# Editing a minibinder against a Nostocaceae tetratricopeptide repeat protein

The target is a tetratricopeptide repeat protein from Nostocaceae.

Target sequence: MKNYQAALADYNQGIKLQPDNAQAYFARGVVRFQLKDYQAALADLNQAIKLQPDNANGYFFRGVIYQKQGNDNAALSDYNQAIAKDAKLVPAIINIGYIKYENGDVDGAIAQWEKAVQINSSLAEPQMALAVALYAKGEQQKALNMAQAALRLDKTWADVEVLKQNLWGTRLIDEARKLLATPSIQAFIKH

Starting binder sequence: MLEEFKKAVSSMSSDELLDLFLRYMDFFQRYGDKLSDEDKEILEEMIDFAFFRLVRYSDDDDV

Here is the predicted structure of the unmutated complex.
């Protein structure tokens, strides 16, 4: 692990000097998250949220931590709070979709990703997620067309490691592998 | 400027991105109230982009 201990010491000192600085708790929470110390990151986020309860990013970040811990109900609650504070917070909308898909709510997941695309049609991620879900439902030509459109925006979304790194769950990834293995998508990636 | 920032950030390692995020947060904290509204908004968007990439883009090899 990289040397984050100096950053922690600086934030510990800064928080001692100004214990009502919400941004300092938020930043220390990010450092602790990168160290995989989720309990300490949650403690910092709870304090940041207490100090700035209208900041959507605090709720979003806590939702991510809960999602990584497999606590889907707490993650959904926080993502919905983030969206209540910022209705166009696309990362939260997308992540709700991943949780819904892994829990078997395929239509609910699709609705979230359609909303994300409507808010920002330049994002490959929700278009790729939509394509995978449509492919799994048997809407193969629509899925292939949408996957190609997503990959024209950002071809890195054809890489399964990128999917894993963006909170895609096992069920969605298994379907993504099927879509990516099709001759149509393989030919498109090659060119 | 913002698109060039996003492009540079997209190629960074997690360590580089965290260092950048912390530097921009520190600058915003020290000087944010002294910036024009436009410059403050640009800096906030840069910080947000780095933040969302750090917390959504997880390196599972760092367990």
């Amino acid at each position: 692990m990289k040397n984050y201990q100096a950053a922690l010491a600086d934030y510990n000192q800064g928080i001692k000097l100004q214990p009502d600085n919400a941004q300092a708790y938020f930043a220390r929470g990010v450092v602790r998250f990168q160290l995989k110390d989720y309990q300490a990151a949650l403690a910092d986020l709870n304090q940041a949220i207490k100090l700035q309860p209208d900041n959507a990013n605090g709720y979003f970040f806590r939702g991510v931590i809960y999602q990584k811990q497999g606590n889907d109900n707490a993650a959904l609650s926080d993502y919905n709070q983030a969206i209540a504070k910022d209705a166009k917070l696309v990362p939260a909308i997308i992540n709700i979709g991943y949780i819904k898909y892994e829990n078997g709510d395929v239509d609910g997941a699709i609705a979230q990703w359609e909303k994300a695309v409507q808010i920002n049609s330049s994002l490959a991620e929700p278009q790729m997620a939509l394509a995978v879900a449509l492919y799994a439902k048997g809407e193969q030509q629509k899925a292939l067309n949408m996957a190609q459109a997503a990959l024209r925006l950002d071809k890195t979304w054809a890489d399964v490691e990128v999917l894993k790194q963006n909170l895609w769950g096992t069920r969605l990834i298994d379907e993504a592998r099927k879509l990516l293995a099709t001759p149509s998508i393989q030919a498109f990636i090659k060119h | 400027m913002l698109e060039e920032f996003k492009k540079a950030v997209s190629s960074m390692s997690s360590d580089e991105l965290l260092d950048l995020f912390l530097r921009y947060m520190d600058f915003f904290q020290r000087y944010g109230d002294k910036l024009s509204d436009e410059d403050k908004e640009i800096l906030e968007e840069m910080i947000d982009f780095a933040f969302f990439r750090l917390v959504r883009y997880s390196d599972d090899d760092d367990v």

All structures and changes in binding described here are computed predictions, with no laboratory measurement behind them.

## Trial 1: D15→E, R56→Y and S58→A

With D15→E, R56→Y and S58→A, predicted binding is weaker than for the starting design, which remains the baseline. There, the binder's D15, in helix 2, hydrogen-bonds to target Y4. R56, in helix 3, lies against target F60, hydrogen-bonds to N95 and forms a salt bridge with E125. S58, in the tail that follows, hydrogen-bonds to target K68 and pairs its backbone with that of Q165.

The edits lengthen an acid, remove a positive charge and delete a serine hydroxyl. Any of these could disturb the polar contacts, but the variant has no reliable placement on the target, and their effects cannot be separated.

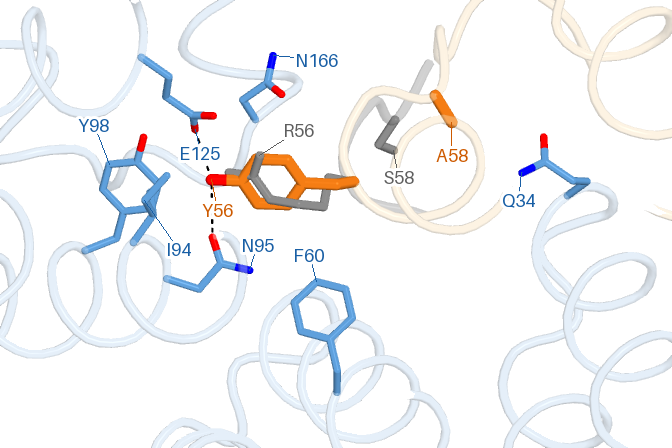
R56→Y and S58→A with target residues including F60, N95 and E125; old side chains are gray, new ones orange and target residues blue. Each close-up shows one of several predicted models, with close polar atoms joined by dashes; the text follows the consensus of the predictions, so the two can differ.

## Trial 2: D48→T

D48→T is predicted to weaken binding, so the baseline stands. The binder's D48, in helix 3, hydrogen-bonds to target N57. Threonine can also form hydrogen bonds, but it is neutral, branches close to the backbone and has less reach. The variant's binding mode is uncertain, so a lost bond to N57 is only a plausible explanation.

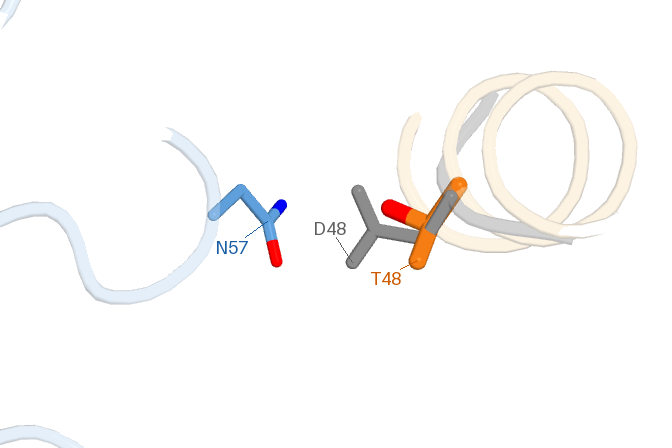
D48→T beside target N57.

## Trial 3: D15→N

The D15→N variant scores below the baseline and is set aside. Asparagine keeps the hydrogen bond to target Y4 and adds a contact with M1, while farther along helix 2 the binder's Q29 loses its hydrogen bond to target N21. The local contacts alone do not explain the decline. Because the two side chains are so alike in shape, the missing negative charge may matter, as may the distant lost bond.

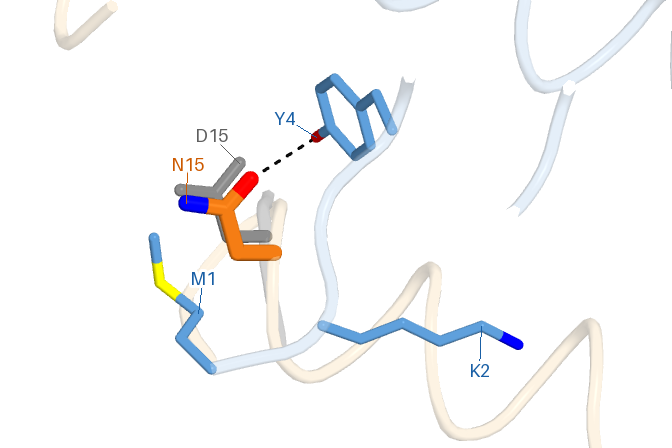
D15→N with target M1, K2 and Y4.

## Trial 4: F28→Q

F28→Q is predicted to strengthen binding and gives a new baseline. The binder's F28, in helix 2, rests against target Q23, whereas glutamine forms a hydrogen bond with it. An amide can both donate and accept such bonds, which probably makes it a better partner for Q23 than a nonpolar ring. A salt bridge also appears between binder D19 and target K2 and may share in the gain.

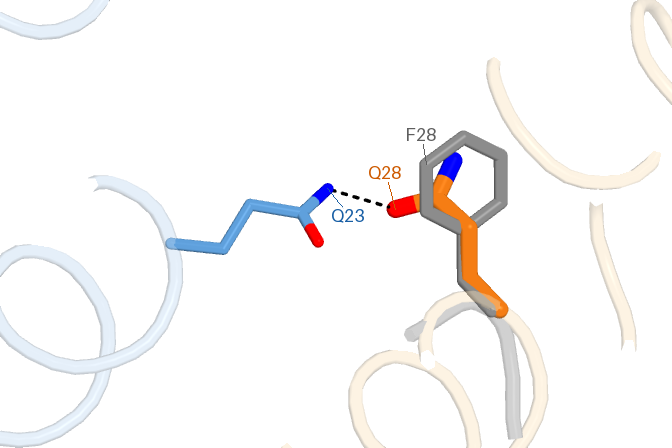
F28→Q beside target Q23.

## Trial 5: R56→Y

Made alone, R56→Y yields a design that is predicted to bind worse, and arginine is retained. Tyrosine exchanges the hydrogen bond to target N95 and the salt bridge with E125 for packing against P91 and N166. The binder's neighboring V55 gains contact with target V64 but leaves F33, and the bridge between binder D19 and target K2 disappears.

The likely lesson is that ring packing cannot replace a positive charge next to E125. This edit may also have contributed to the result of trial 1.

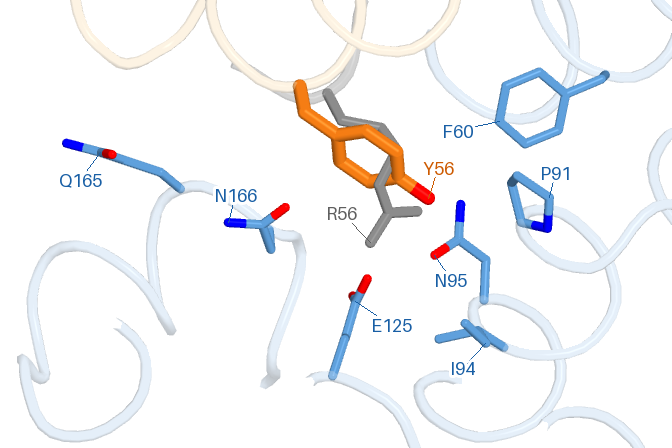
R56→Y with target residues including P91, N95, E125 and N166.

## Trial 6: L18→F, F21→L and Q29→N

Predicted binding is much weaker after L18→F, F21→L and Q29→N, and none is kept. All three lie along the binder's helix 2. In the baseline, L18 fits against target Y4 and Q34, F21 covers the nonpolar patch of F26, A27 and V30, and Q29 hydrogen-bonds to N21.

Each edit preserves the broad chemistry but changes the size, adding bulk at 18, removing it at 21 and shortening the amide at 29. The variant finds no dependable docking position. This suggests that the helix needs a close fit, without showing which edit is responsible.

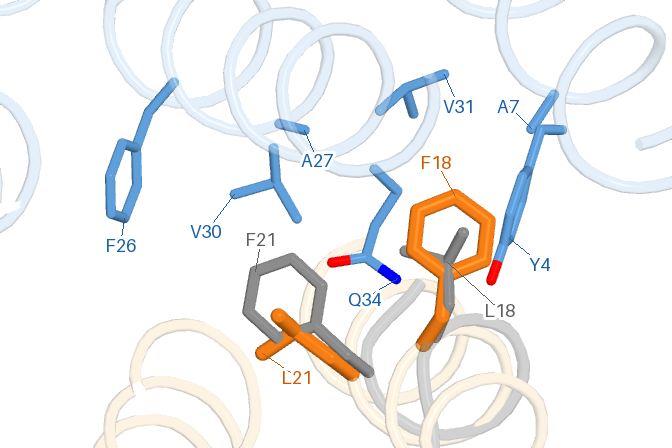
L18→F and F21→L with target residues including Y4, F26, A27, V30 and Q34.

## Trial 7: S14→T and L18→K

The design carrying S14→T and L18→K is expected to be a far weaker binder, leaving the baseline unchanged. In helix 2, the binder's S14 only grazes target Q34, while L18 sits against both Y4 and Q34. Lysine puts a charge where a nonpolar side chain had nestled, and threonine adds a branch that helices tolerate less well.

The complex is too uncertain to read new contacts from. Loss of leucine is common to this trial and the previous one, which casts suspicion on position 18, though neither isolates it.

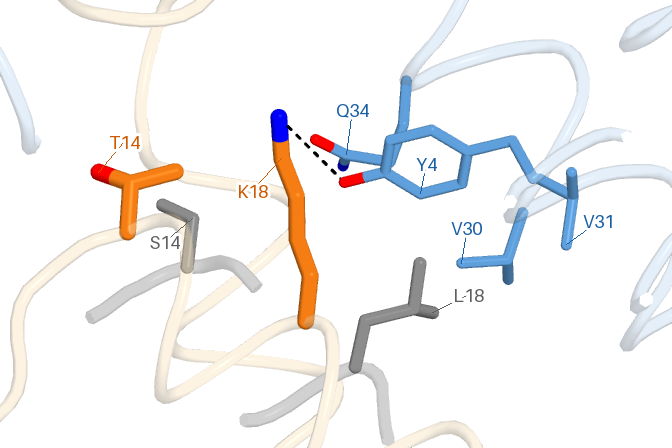
L18→K and S14→T with target Y4, V30, V31 and Q34.

## Trial 8: Y57→S

Y57→S leaves predicted binding about the same and is not adopted. The binder's Y57, at the start of the tail, leans on target Q165, and the smaller serine makes only slight contact there. Since the ring can go at no clear cost, its packing seems to contribute little.

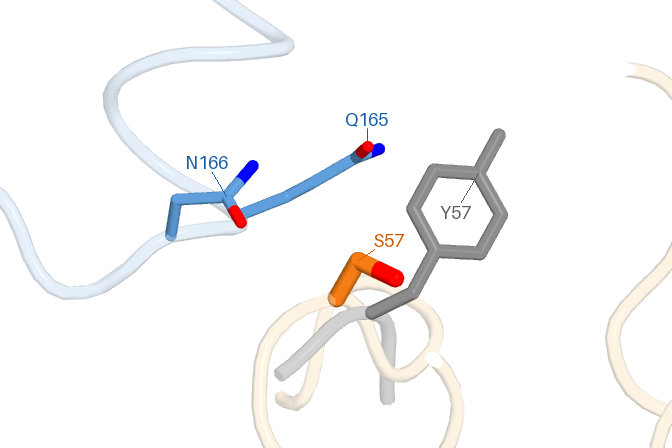
Y57→S with target Q165 and N166.

## Trial 9: S58→D

S58→D scores roughly level with the baseline, so serine stays. In place of the serine's hydrogen bond to target K68, aspartate forms salt bridges with K36 and K68, along with packing and a backbone hydrogen bond to Q165. The added contacts bring no evident benefit. One possible reason is that charges on a flexible tail are already well served by water and gain little from pairing.

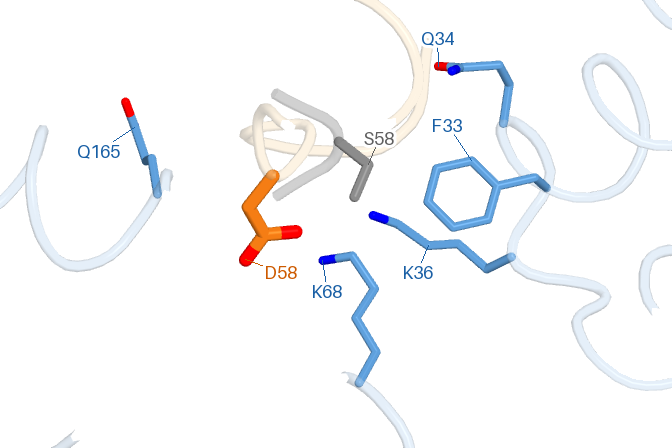
S58→D with target residues including K36, K68 and Q165.

## Trial 10: R56→K, Y57→G and D60→Y

Together, R56→K, Y57→G and D60→Y are predicted to strengthen binding, and all three enter the baseline. Lysine at binder position 56 preserves the hydrogen bond to target N95 and the salt bridge with E125. It also lies along N95 and hydrogen-bonds to the backbone of N166. Glycine gives up the packing against target Q165 and just brushes N166. In the tail, D60 had hardly reached Q165, whereas tyrosine lays its ring against target P91 and hydrogen-bonds to E125.

Retaining the positive charge agrees with trial 5, and glycine's flexibility might help the tail settle, but no single edit can be credited. The gain comes despite the loss of the links from binder D19 to target K2 and from binder S58 to target K68.

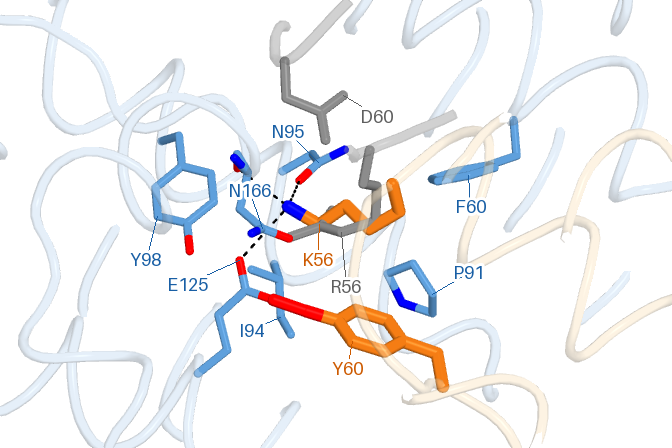
R56→K and D60→Y with target residues including P91, N95, E125 and N166.

## Trial 11: D15→T and D19→E

The pair D15→T and D19→E scores below the baseline and is dropped. The binder's D15 contacts target K2 and hydrogen-bonds to Y4, while threonine retains only a faint touch with each. At binder position 19, a marginal contact with target N3 gives way to no consistent contact. The lost bond to Y4 is the more obvious suspect, although the edits are not separated and trial 3 shows that keeping this bond is not sufficient.

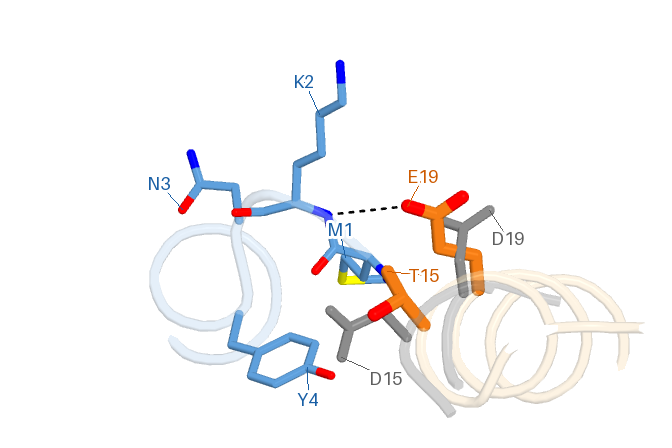
D15→T and D19→E with target M1, K2, N3 and Y4.

## Trial 12: L20→I and D62→G

With L20→I and D62→G, the design is predicted to bind better and becomes the baseline. Neither binder position, 20 in helix 2 or 62 near the tail's end, keeps up contact with the target before or after. The one interface change is an added hydrogen bond from binder K56 to target N166. An indirect effect on helix packing or tail conformation is conceivable, but contacts at the edited sites do not account for the gain.

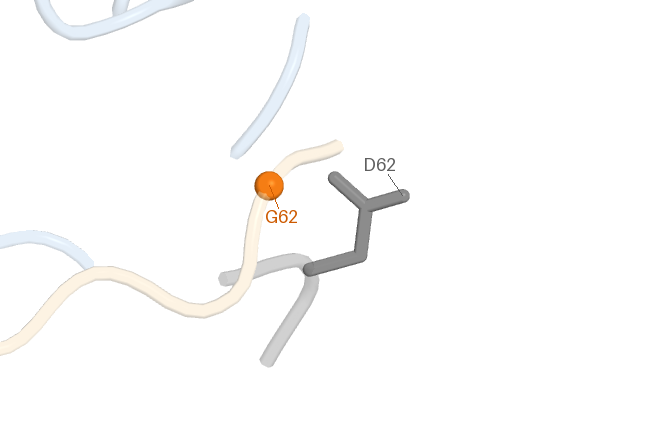
D62→G, with the old binder laid onto the new pose and no target residue near enough to be drawn.

## Trial 13: F52→Y, L54→P and Y60→V

F52→Y, L54→P and Y60→V are predicted to weaken binding sharply, and the baseline holds. In helix 3, the binder's F52 sits against target F60, L89 and P91, while L54 contacts Q34 and hydrogen-bonds to it through the backbone. Binder Y60 covers target P91, I94 and L123 and hydrogen-bonds to E125.

Each edit carries a risk. Tyrosine brings a hydroxyl into nonpolar surroundings, proline tends to break helices, and valine lacks both the ring and the hydroxyl. No credible arrangement of the complex emerges to distinguish among these causes.

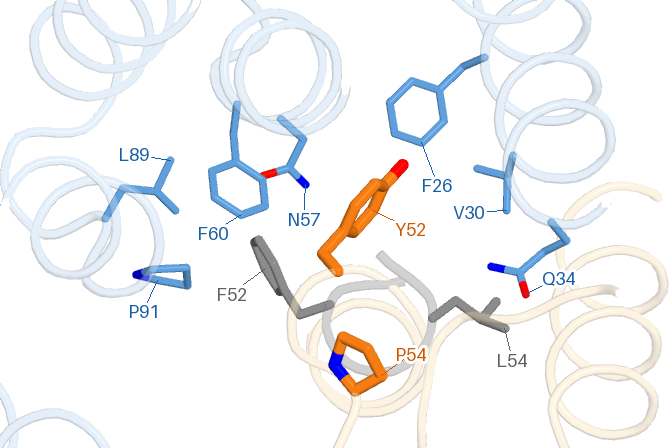
F52→Y and L54→P, laid onto the earlier design's pose, with target residues including Q34, F60, L89 and P91.

## Trial 14: L22→F

L22→F scores far below the baseline, so leucine remains. The binder's L22, in helix 2, fits against target Y11 and V31. Phenylalanine keeps both contacts and adds A7, but binder F21 loses touch with target F26. Farther away, binder K56 loses a hydrogen bond to target N166, F52 gains contact with target N57, and D59 comes close to the like-charged target D154.

The larger ring probably pushes the binder out of its best fit. An extra local contact can thus accompany a poorer interface overall.

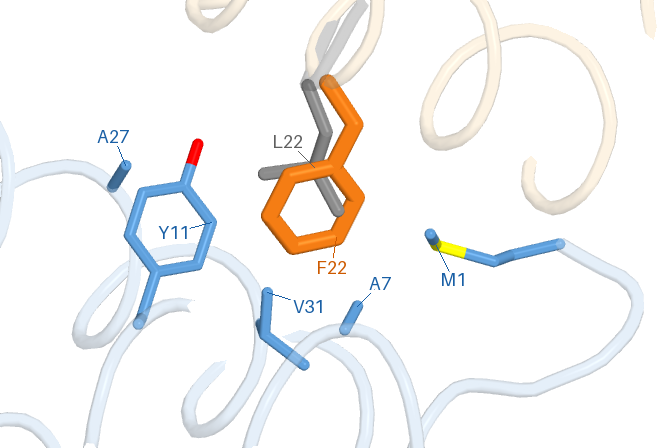
L22→F with target residues including A7, Y11 and V31.

## Trial 15: D59→N

Predicted binding is stronger with D59→N, and the edit is carried forward. The binder's D59, in the tail, only skims target L123. Asparagine instead hydrogen-bonds to target T156 and tucks against W157 and V162, while binder S58 gains a hydrogen bond to target Q165.

A neutral amide is easier to draw out of water than a carboxylate, which may let it approach this partly nonpolar patch near the acidic D154. The gain comes even though binder D61 now lies close to that same negative charge.

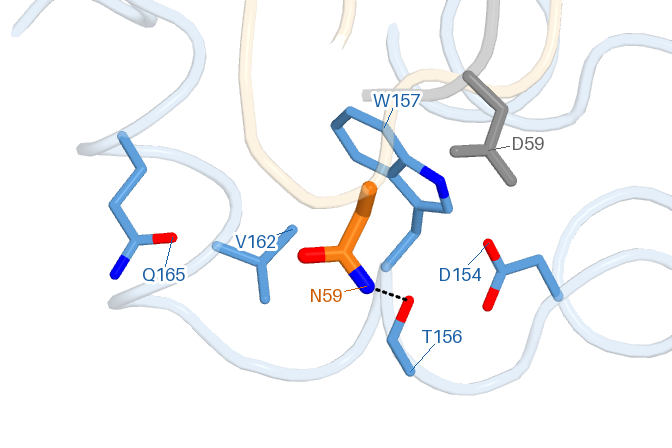
D59→N, with the old binder laid onto the new pose, among target D154, T156, W157, V162 and Q165.

## The final design

The best design overall carries L20→I, F28→Q, R56→K, Y57→G, D59→N, D60→Y and D62→G. It is expected to be a much stronger binder than the starting design, and its interface is modelled with confidence.

Final binder sequence: MLEEFKKAVSSMSSDELLDIFLRYMDFQQRYGDKLSDEDKEILEEMIDFAFFRLVKGSNYDGV

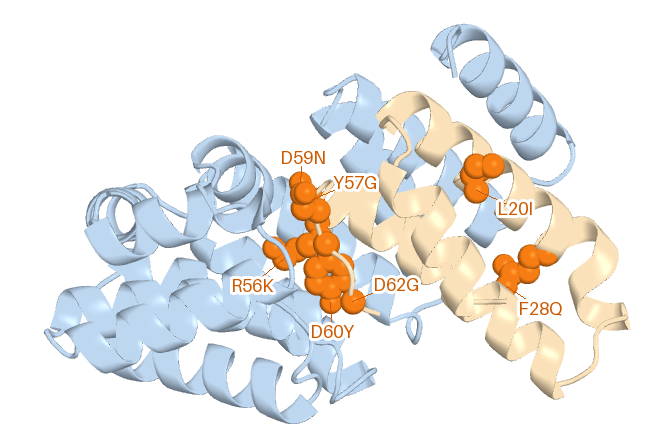
The whole final complex, with the target pale blue, the binder pale orange and side chains that differ from the start as orange spheres.

## What this target wants from a binder

The predictions favor closely fitted nonpolar side chains on two binder helices. Helix 2 places L18 against target Y4 and Q34, F21 against F26, A27 and V30, and L22 against Y11 and V31. Helix 3 contributes F51, F52, L54 and V55, which together cover a surface including target F26, F33, F60, F61 and P91. Of these binder positions, only 22 is tested alone, and leucine is preferred there to a larger ring.

Around this core, the favored polar residues are aspartate at binder positions 15 and 48, facing target Y4 and N57, and a positive side chain at 56 for N95 and E125. Binder Q29 supplies a hydrogen bond to target N21. Glutamine is preferred to phenylalanine at 28, although in the final complex it is binder M25 that contacts target Q23. In the tail, the predictions favor a neutral amide at 59 for target T156, W157 and V162. Tyrosine at 60, against P91, is supported only as part of a combination.

The changes to avoid are added bulk at 22, tyrosine at 56 and replacement of aspartate at 15 or 48 by the neutral residues tried. Combined edits also counsel caution with L18, F21 and F52, and with proline in helix 3. A ring at 57 or extra salt bridges at 58 offer little predicted benefit.